The site on this target, a thermonuclease family protein from Alphaproteobacteria, posed a mixed chemical problem. Arginines and acidic residues lay among tryptophan, leucine and isoleucine side chains, largely on loops, so an antibody Fv had to cover nonpolar surface while accommodating charges and backbone polar groups. All structures were models, and every statement about binding is a prediction drawn from the modelled interface, not a measurement.

Target sequence: MTCIVDGDTFWLDGQKVRVADINTPEISRPRCALEKAKGDKATARMMQLLNQGPFELARNGRDEDRHGRKLRIVMRGGQSLGDTLIQEGLAEPWIGRRKNWC

Starting Fv: VH: QVQLQQSGPGLVKPSGTLSLTCAVSGASIEDEFAGSWVRQSPGRGLEWIGGIKFYEILKYSPSLKSRVTMSVDQPKNQFSLHLTSVTAADTAVYYCARAEGEDDYWGQGTLVTVSS VL: DIQLTQSPSSLSVSVGDRVTITCRASQAMRYLHAWYQQKPGKAPKLLLYAQDSLASGVPSRFSGSGSGTDFTLTISSLQPEDFATYYCQHYHRGQFFGGGTKVEIK

Predicted starting complex, target first:
């Protein structure tokens, strides 16, 4: 059972998964209305992508962050679903830098 | 304030190993860490060597990946670069960098010369 | 691999001039490039990331734009401290730099 939290976080079978290769705009504490709107779009799009068919969770490095979330890259047919959000302008690569979506 | 201080030898013999260390102060290397190494030479400009993400995912430049390794020493709050089988073409100024927030932090640079 | 071609390789300009530097990518990219400034003897400094987002403390005279494979850095009115070399960068599936553009006093 897959339940979306936001564009880079979801529940899978009782495990909270953080999509490790991306950052999406914030929806809980957004800095502006534009960030909220883009975050909502990213959330809906990730949910749509996860529901389109089977996917694989790839581990690359640590299993969990300090909050207990499983750190995974979501793959389908050798392609990252995170990369799809990046190409659509709904996420940025996780590189430590956090984009100001406003 | 986050600061990056580089250390390591400035002279390396051909076919040897280039080894540099970047010490981080003002912030811890932890889950949100993202660090990288970049080099610069007159003939090739800026060249990204590789990066370490907070999940210990290491990515290396495709042209260098067979010769490069990077590591993190979390207790010492340091990350390091190793480049093997060096030639004169590896002579460059080497920088470490850390992305954080909306900005980057860079080390002071280390000129490494590969010479007999 | 992404190849980035910067033009021009150098500019001779005066204080107050509008400066435009172009970076062409070998494939279309959205929100995945940055611009760096570097002065002699110093590390590169981030100016713009995600195409048009200013880094901390960067003056508003710097702006970025892009379309398909062509991306630009614009300095609306050049200041004395802006004489430097500028690099574009792509940062998806690796990081790649353009060849640089040296901006010199005329």
């Amino acid at each position: 059972m897959t339940c979306i939290v936001d564009g880079d976080t979801f529940w899978l079978d009782g495990q909270k998964v953080r999509v490790a290769d991306i950052n999406t705009p914030e929806i809980s504490r957004p800095r502006c209305a534009l960030e909220k709107a883009k975050g909502d779009k990213a959330t809906a799009r990730m949910m749509q992508l996860l529901n389109q068919g089977p996917f694989e969770l790839a581990r690359n490095g640590r299993d969990e962050d300090r909050h207990g979330r499983k750190l995974r890259i979501v793959m389908r047919g050798g392609q990252s679903l995170g990369d799809t959000l990046i190409q659509e302008g709904l996420a940025e690569p996780w590189i430590g830098r956090r984009k100001n979506w406003c | 304030q986050v600061q990056l201080q580089q250390s390591g030898p400035g002279l390396v013999k051909p076919s040897g190993t280039l080894s540099l260390t970047c010490a981080v102060s003002g912030a811890s290397i932890e889950d949100e860490f993202a660090g990288s190494w970049v080099r610069q030479s007159p003939g090739r400009g800026l060249e990204w060597i590789g990066g370490i993400k907070f999940y210990e995912i290491l990515k290396y430049s495709p042209s260098l990946k067979s010769r490069v390794t990077m590591s993190v020493d979390q207790p010492k709050n340091q990350f390091s670069l190793h480049l093997t089988s060096v030639t004169a073409a590896d002579t460059a100024v080497y920088y470490c960098a850390r992305a954080e927030g909306e900005d980057d932090y860079w080390g002071q640079g280390t000129l490494v010369t590969v010479s007999s | 691999d992404i190849q980035l071609t910067q033009s021009p390789s150098s500019l001779s300009v005066s204080v107050g001039d509008r400066v435009t530097i172009t970076c062409r990518a070998s494939q279309a990219m959205r929100y995945l490039h940055a611009w760096y400034q570097q002065k002699p003897g110093k590390a590169p400094k981030l100016l713009l990331y995600a195409q048009d987002s200013l880094a901390s403390g960067v003056p508003s005279r710097f702006s970025g734009s892009g379309s398909g494979t062509d991306f630009t850095l614009t300095i609306s009115s050049l200041q004395p401290e802006d004489f430097a070399t500028y690099y574009c960068q792509h940062y998806h599936r690796g990081q790649f730099f353009g060849g640089g553009t040296k901006v010199e006093i005329k």

Numbering is sequential along each chain, not by an antibody scheme. Binder residues are marked heavy-chain or light-chain, and unmarked contact partners belong to the target. Each mutant was made from, and compared with, the best design so far, called the baseline.

Changing heavy-chain Lys53 to Phe in CDR-H2 was predicted to strengthen binding. The lysine had packed against Trp94 alone, whereas the ring also reached Ile95, probably suiting this nonpolar pair better than a charged chain did. Although a backbone hydrogen bond from heavy-chain Gly101 to Arg98 was lost, this mutant became the baseline.

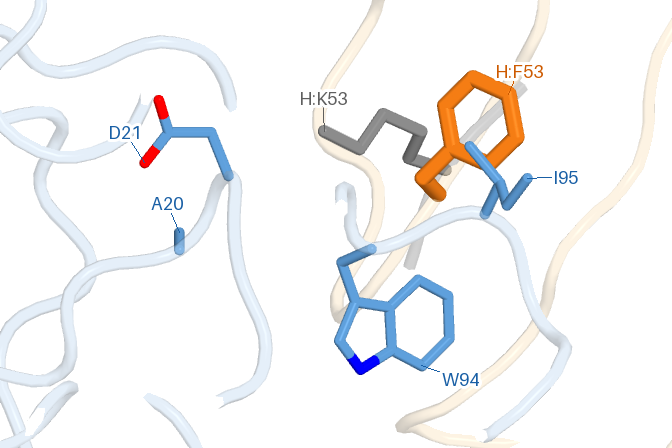
Heavy-chain Lys53 to Phe beside Trp94 and Ile95, with the old side chain gray, the new one orange and target residues blue. In every panel, a dashed line is a polar contact in that particular model; the description keeps to bonds found in a majority of the models.

A mutant combining heavy-chain Tyr55 to Asp, heavy-chain Asp103 to Glu and light-chain Arg30 to Lys was predicted to bind much more weakly. The tyrosine had rested on Arg62, Asp65 and Leu71, the aspartate had grazed Arg97, and the arginine had lain against Glu88 and Gly89. No reliable pose emerged, and the loss could not be assigned to one change.

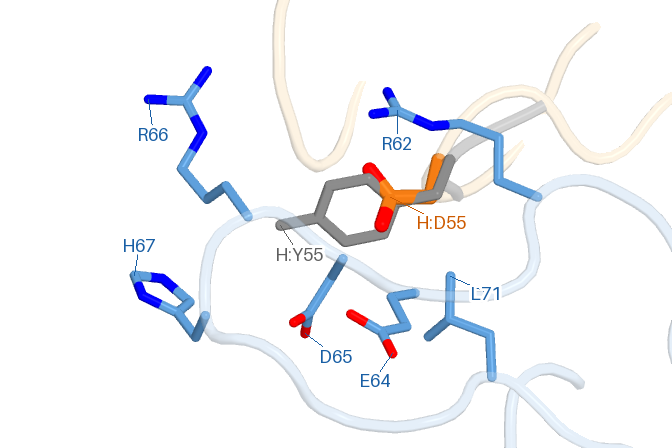
Heavy-chain Tyr55 to Asp near Arg62, Asp65 and Leu71.

With heavy-chain Tyr55 to Leu alone, the modelled interaction got weaker. The pose was again uncertain, leaving the new contacts unknown. Leucine may have been unable to replace a broad, polar-tipped ring spanning Arg62, Asp65 and Leu71.

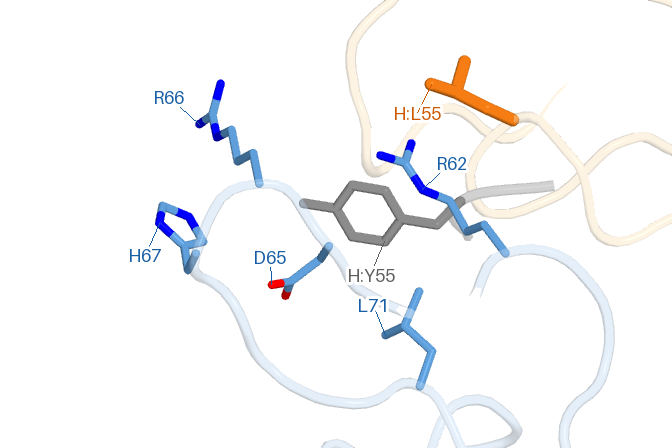
Heavy-chain Tyr55 to Leu with Arg62, Asp65 and Leu71.

Changing heavy-chain Phe53 to Leu in CDR-H2 was predicted to weaken binding. Like the original lysine, leucine touched Trp94 but not Ile95, and contacts gained elsewhere did not compensate. Ring size and shape therefore seemed to matter beyond hydrophobicity alone.

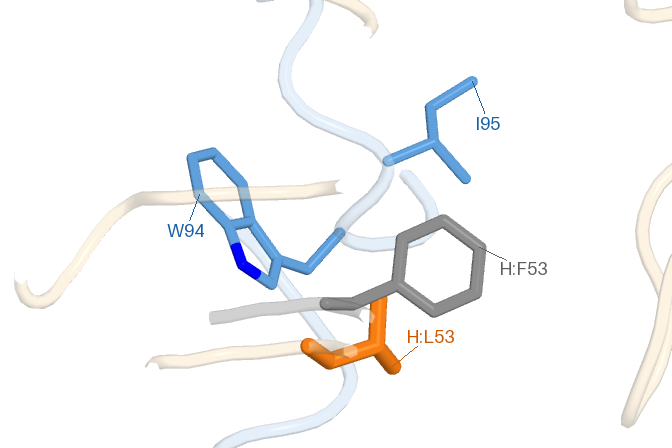
Heavy-chain Phe53 to Leu beside Trp94 and Ile95.

Together, heavy-chain Tyr55 to Pro, Ala99 to Val and Asp104 to Gly were predicted to weaken binding greatly. They removed the tyrosine ring, enlarged a CDR-H3 residue lying against Gly96 and Arg97, and eliminated a salt bridge to Arg97. Any of these could have contributed, and the complex could not be modelled with confidence.

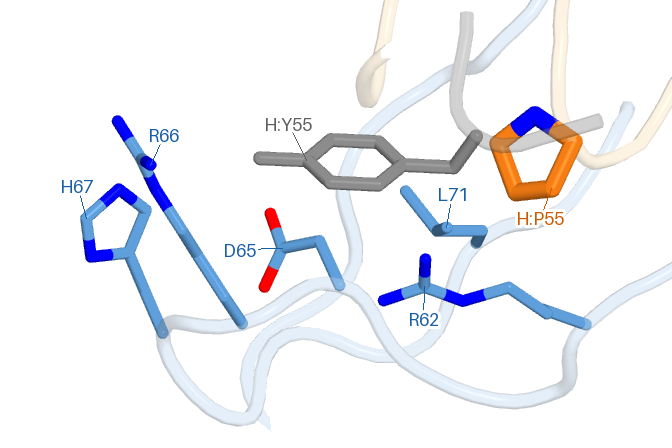
Heavy-chain Tyr55 to Pro near Arg62, Asp65 and Leu71.

The mutant carrying light-chain Tyr31 to Phe in CDR-L1 was predicted to bind more weakly. The tyrosine had packed against Glu92 and hydrogen-bonded to it; phenylalanine, lacking the hydroxyl, lay against Gly89 instead. In this background, the lost bond was a plausible cost.

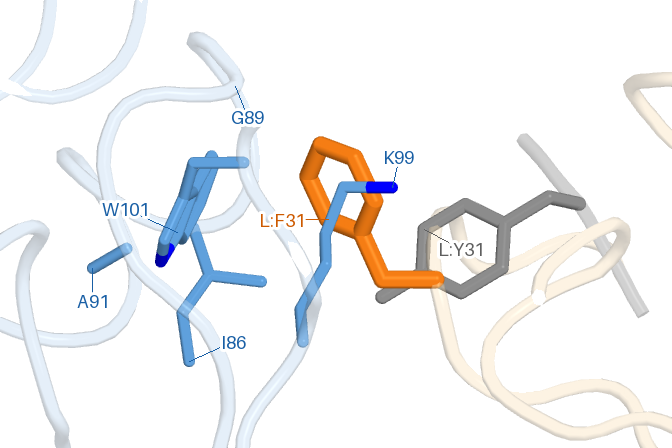
Light-chain Tyr31 to Phe near Gly89 and Lys99, with the old binder superimposed on the new pose.

Changing heavy-chain Ile57 to Arg in CDR-H2 made the modelled interaction much stronger. Arginine kept the isoleucine's packing on Ala20 and Asn60, added Asp21, and hydrogen-bonded to the backbones of Ala20 and Trp94. Its length and hydrogen-bond donors apparently let it link two separate target loops. This mutant became the baseline.

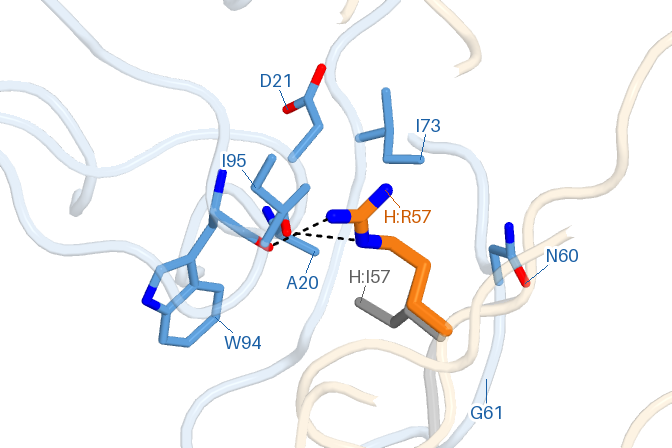
Heavy-chain Ile57 to Arg among Ala20, Asp21, Asn60 and Trp94.

Light-chain His92 to Tyr in CDR-L3 left predicted binding essentially unchanged. The histidine had only brushed Gln87, while tyrosine packed against Ile86 and Gln87 and hydrogen-bonded to the latter. These added contacts on the helix brought no evident benefit, and the change was not kept.

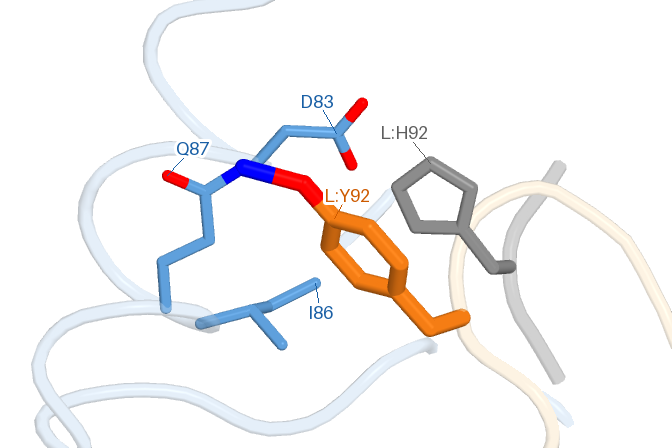
Light-chain His92 to Tyr beside Asp83, Ile86 and Gln87.

With heavy-chain Ala34 to Arg in CDR-H1, the Fv was predicted to bind far more weakly. The alanine had scarcely met Ile95 and Gly96; arginine formed a salt bridge with Glu92 and hydrogen bonds to the backbones of Pro93, Trp94 and Gly96. However, heavy-chain Tyr55 lost its backbone bond with Arg62, and heavy-chain Arg57 its packing on Ala20 and Asp21. The added bulk probably displaced CDR-H2.

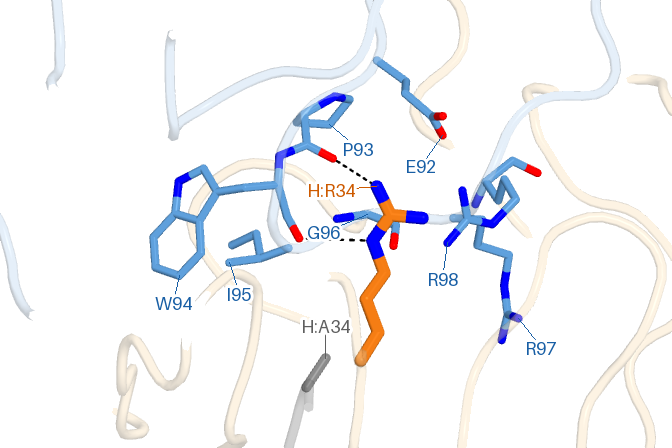
Heavy-chain Ala34 to Arg alongside Glu92, Pro93, Trp94 and Gly96.

Changing heavy-chain Glu56 to Gly in CDR-H2 was predicted to weaken binding sharply. The glutamate had rested against Arg62, whereas glycine made no stable contact. Heavy-chain Tyr55 and Arg57 lost their bonds to the backbones of Arg62 and Trp94, respectively, although the arginine gained a salt bridge with Asp21. Glycine's flexibility may have unsettled the loop.

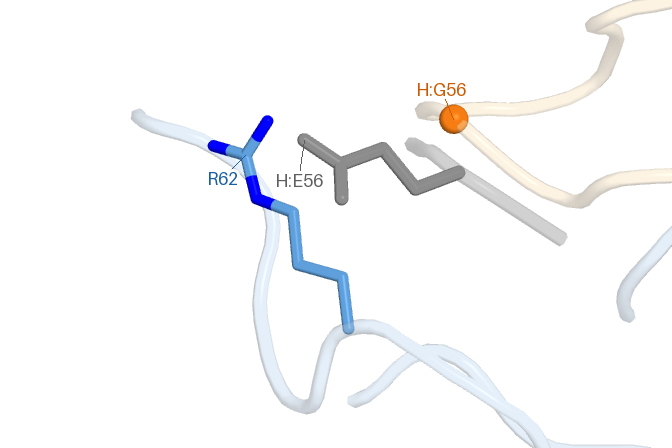
Heavy-chain Glu56 to Gly next to Arg62.

For light-chain His92 to Thr, the modelled interaction got much weaker. A marginal contact with Gln87 gave way to an equally marginal one with Pro93, which explained little. More distantly, heavy-chain Arg57 lost its contacts with Ala20, Asp21 and Trp94, suggesting a shifted pose that new salt bridges elsewhere did not offset.

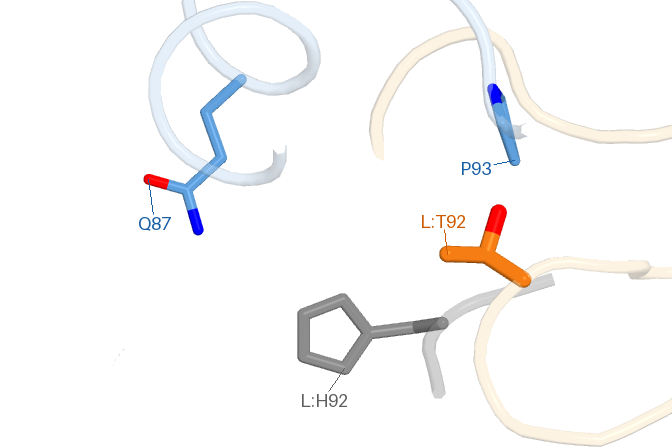
Light-chain His92 to Thr with Gln87 and Pro93.

A mutant combining heavy-chain Gly101 to Asn, light-chain Arg30 to Gln and light-chain Tyr31 to Phe was predicted to bind more tightly. In CDR-H3, asparagine kept the glycine's backbone bond with Gly96, still bonded to the Arg98 backbone, and added a bond from its own backbone to Arg97. Glutamine retained the bond to the Gln87 backbone and packing on Gly89, while phenylalanine left Glu92 for Lys99. The phenylalanine change had been unfavourable alone in an earlier baseline, so it was either outweighed or better accommodated here. No single change could be credited, and all three entered the baseline.

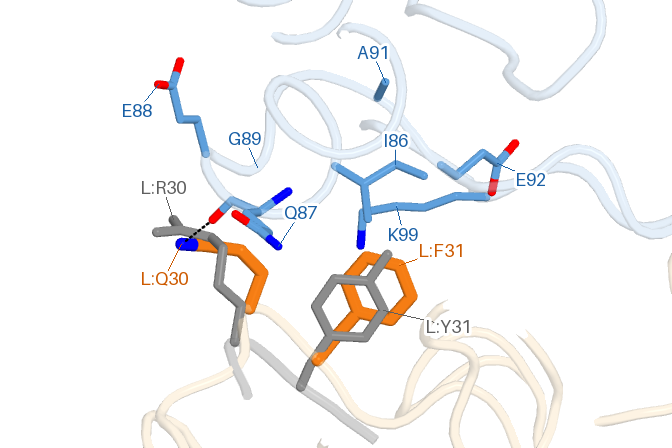
Light-chain Arg30 to Gln and Tyr31 to Phe near Gln87, Gly89, Glu92 and Lys99.

Shortening heavy-chain Glu32 to Asp in CDR-H1 was predicted to weaken binding. Both side chains carried the same charge and packed against Trp94, so the contacts did not explain the difference.

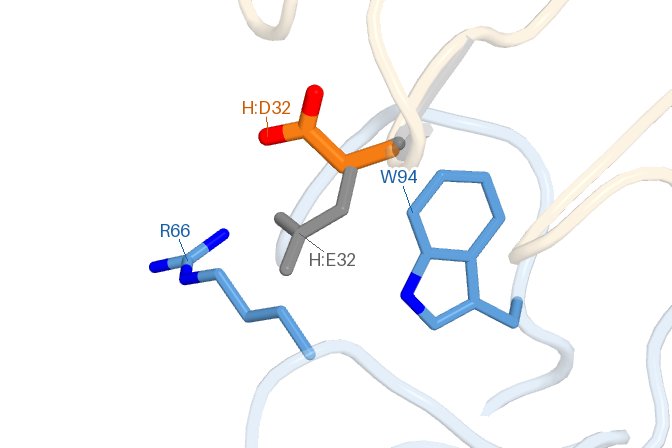
Heavy-chain Glu32 to Asp with Arg66 and Trp94.

With heavy-chain Phe33 to Tyr, Phe53 to Asn and Asp104 to Glu together, the modelled interaction got far weaker. The first position still only grazed Trp94, and the third kept its salt bridge with Arg97. Asparagine, however, missed Ile95, and neighbouring heavy-chain Phe54 lost Arg18, Ala20 and Trp94. Disrupted aromatic packing was a likely cause, though the changes were not separated.

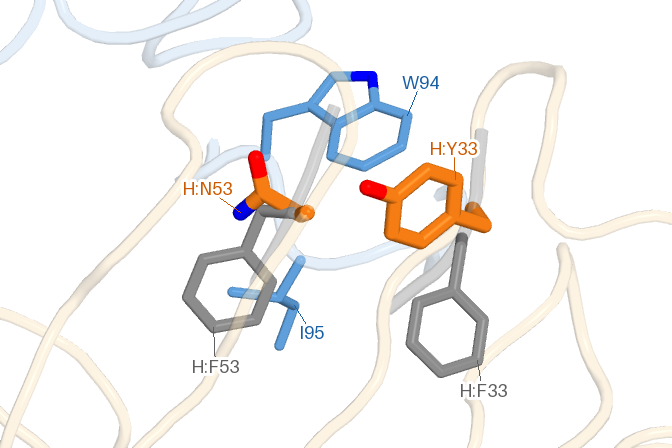
Heavy-chain Phe53 to Asn and Phe33 to Tyr near Trp94 and Ile95.

The combination of heavy-chain Asp31 to Asn, Glu32 to Asp and Phe54 to Ile was predicted to bind much more weakly. A salt bridge with Arg62 became a hydrogen bond, the shortened acid left Trp94, and isoleucine kept only Trp94 where the ring had also covered Arg18, Ala20 and Leu71. Heavy-chain Phe53 lost Trp94 and heavy-chain Asp104 its salt bridge with Arg97, so the cost was probably distributed.

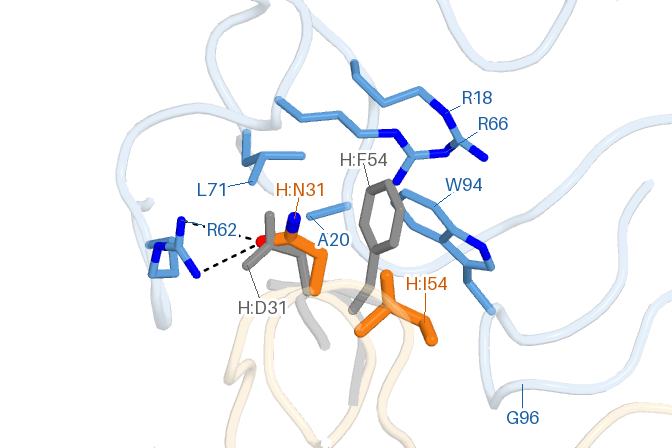
Heavy-chain Phe54 to Ile and Asp31 to Asn among Arg18, Ala20, Arg62, Leu71 and Trp94.

Heavy-chain Glu56 to Gly, made in the current baseline, was predicted to weaken binding greatly. Packing on Arg62 disappeared, along with the bonds from heavy-chain Tyr55 to the Arg62 and Arg66 backbones and from heavy-chain Arg57 to Trp94. Similar losses in two backgrounds suggested that the glutamate helped position its neighbours.

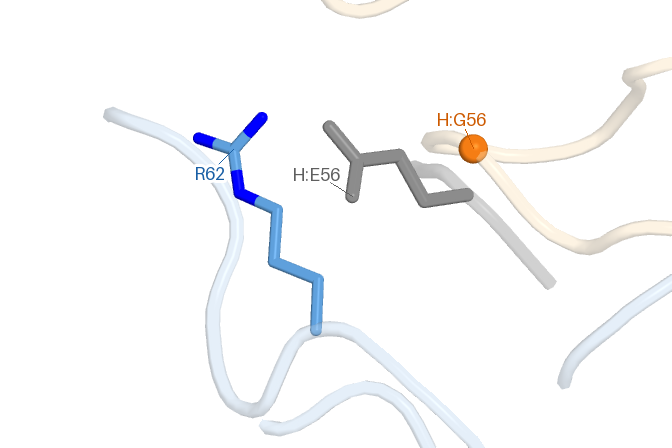
Heavy-chain Glu56 to Gly beside Arg62.

When heavy-chain Asp31 was changed to Ile in CDR-H1, the modelled interaction got much weaker. Isoleucine still touched Arg62 but could not reproduce the aspartate's salt bridge, and heavy-chain Glu32 lost contact with Trp94. Charge pairing evidently mattered more here than nonpolar packing.

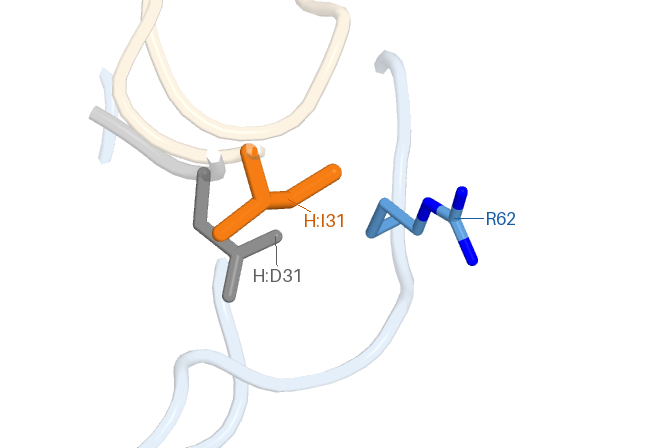
Heavy-chain Asp31 to Ile next to Arg62.

The best design carried heavy-chain Phe53, Arg57 and Asn101 with light-chain Gln30 and Phe31. It was predicted to bind far more tightly than the starting Fv, with a confidently modelled interface.

Final Fv: VH: QVQLQQSGPGLVKPSGTLSLTCAVSGASIEDEFAGSWVRQSPGRGLEWIGGIFFYERLKYSPSLKSRVTMSVDQPKNQFSLHLTSVTAADTAVYYCARAENEDDYWGQGTLVTVSS VL: DIQLTQSPSSLSVSVGDRVTITCRASQAMQFLHAWYQQKPGKAPKLLLYAQDSLASGVPSRFSGSGSGTDFTLTISSLQPEDFATYYCQHYHRGQFFGGGTKVEIK

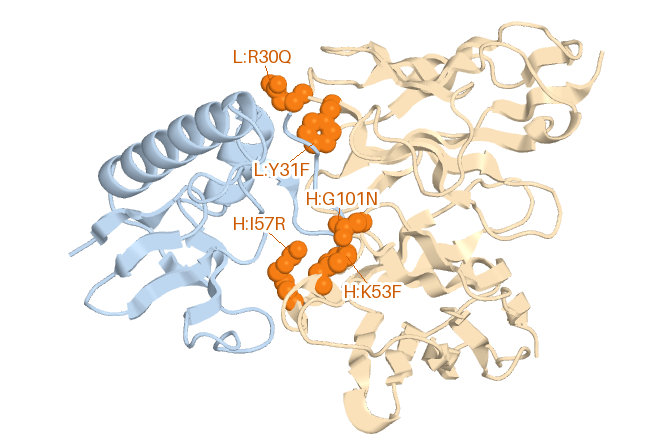
The final complex, with the target pale blue, the binder pale orange and side chains differing from the start as orange spheres.

Overall, the predictions favoured an interface carried by CDR-H2: heavy-chain Phe53 on Trp94 and Ile95, heavy-chain Phe54 across Arg18, Ala20, Leu71 and Trp94, heavy-chain Tyr55 along Arg62, Asp65 and Leu71, and a long hydrogen-bond donor, heavy-chain Arg57, reaching Asp21 and the Trp94 backbone. Acidic heavy-chain residues 31 and 56 suited Arg62, and glutamate was preferred to aspartate at heavy-chain 32. Heavy-chain Asp104 paired with Arg97 and heavy-chain Asn101 bonded along the same target loop, although neither was tested alone. The predictions disfavoured replacing the CDR-H2 rings with smaller side chains, arginine's bulk at heavy-chain 34, glycine at heavy-chain 56, isoleucine at heavy-chain 31 and threonine at light-chain 92. New contacts did not pay when they came at the expense of the CDR-H2 network.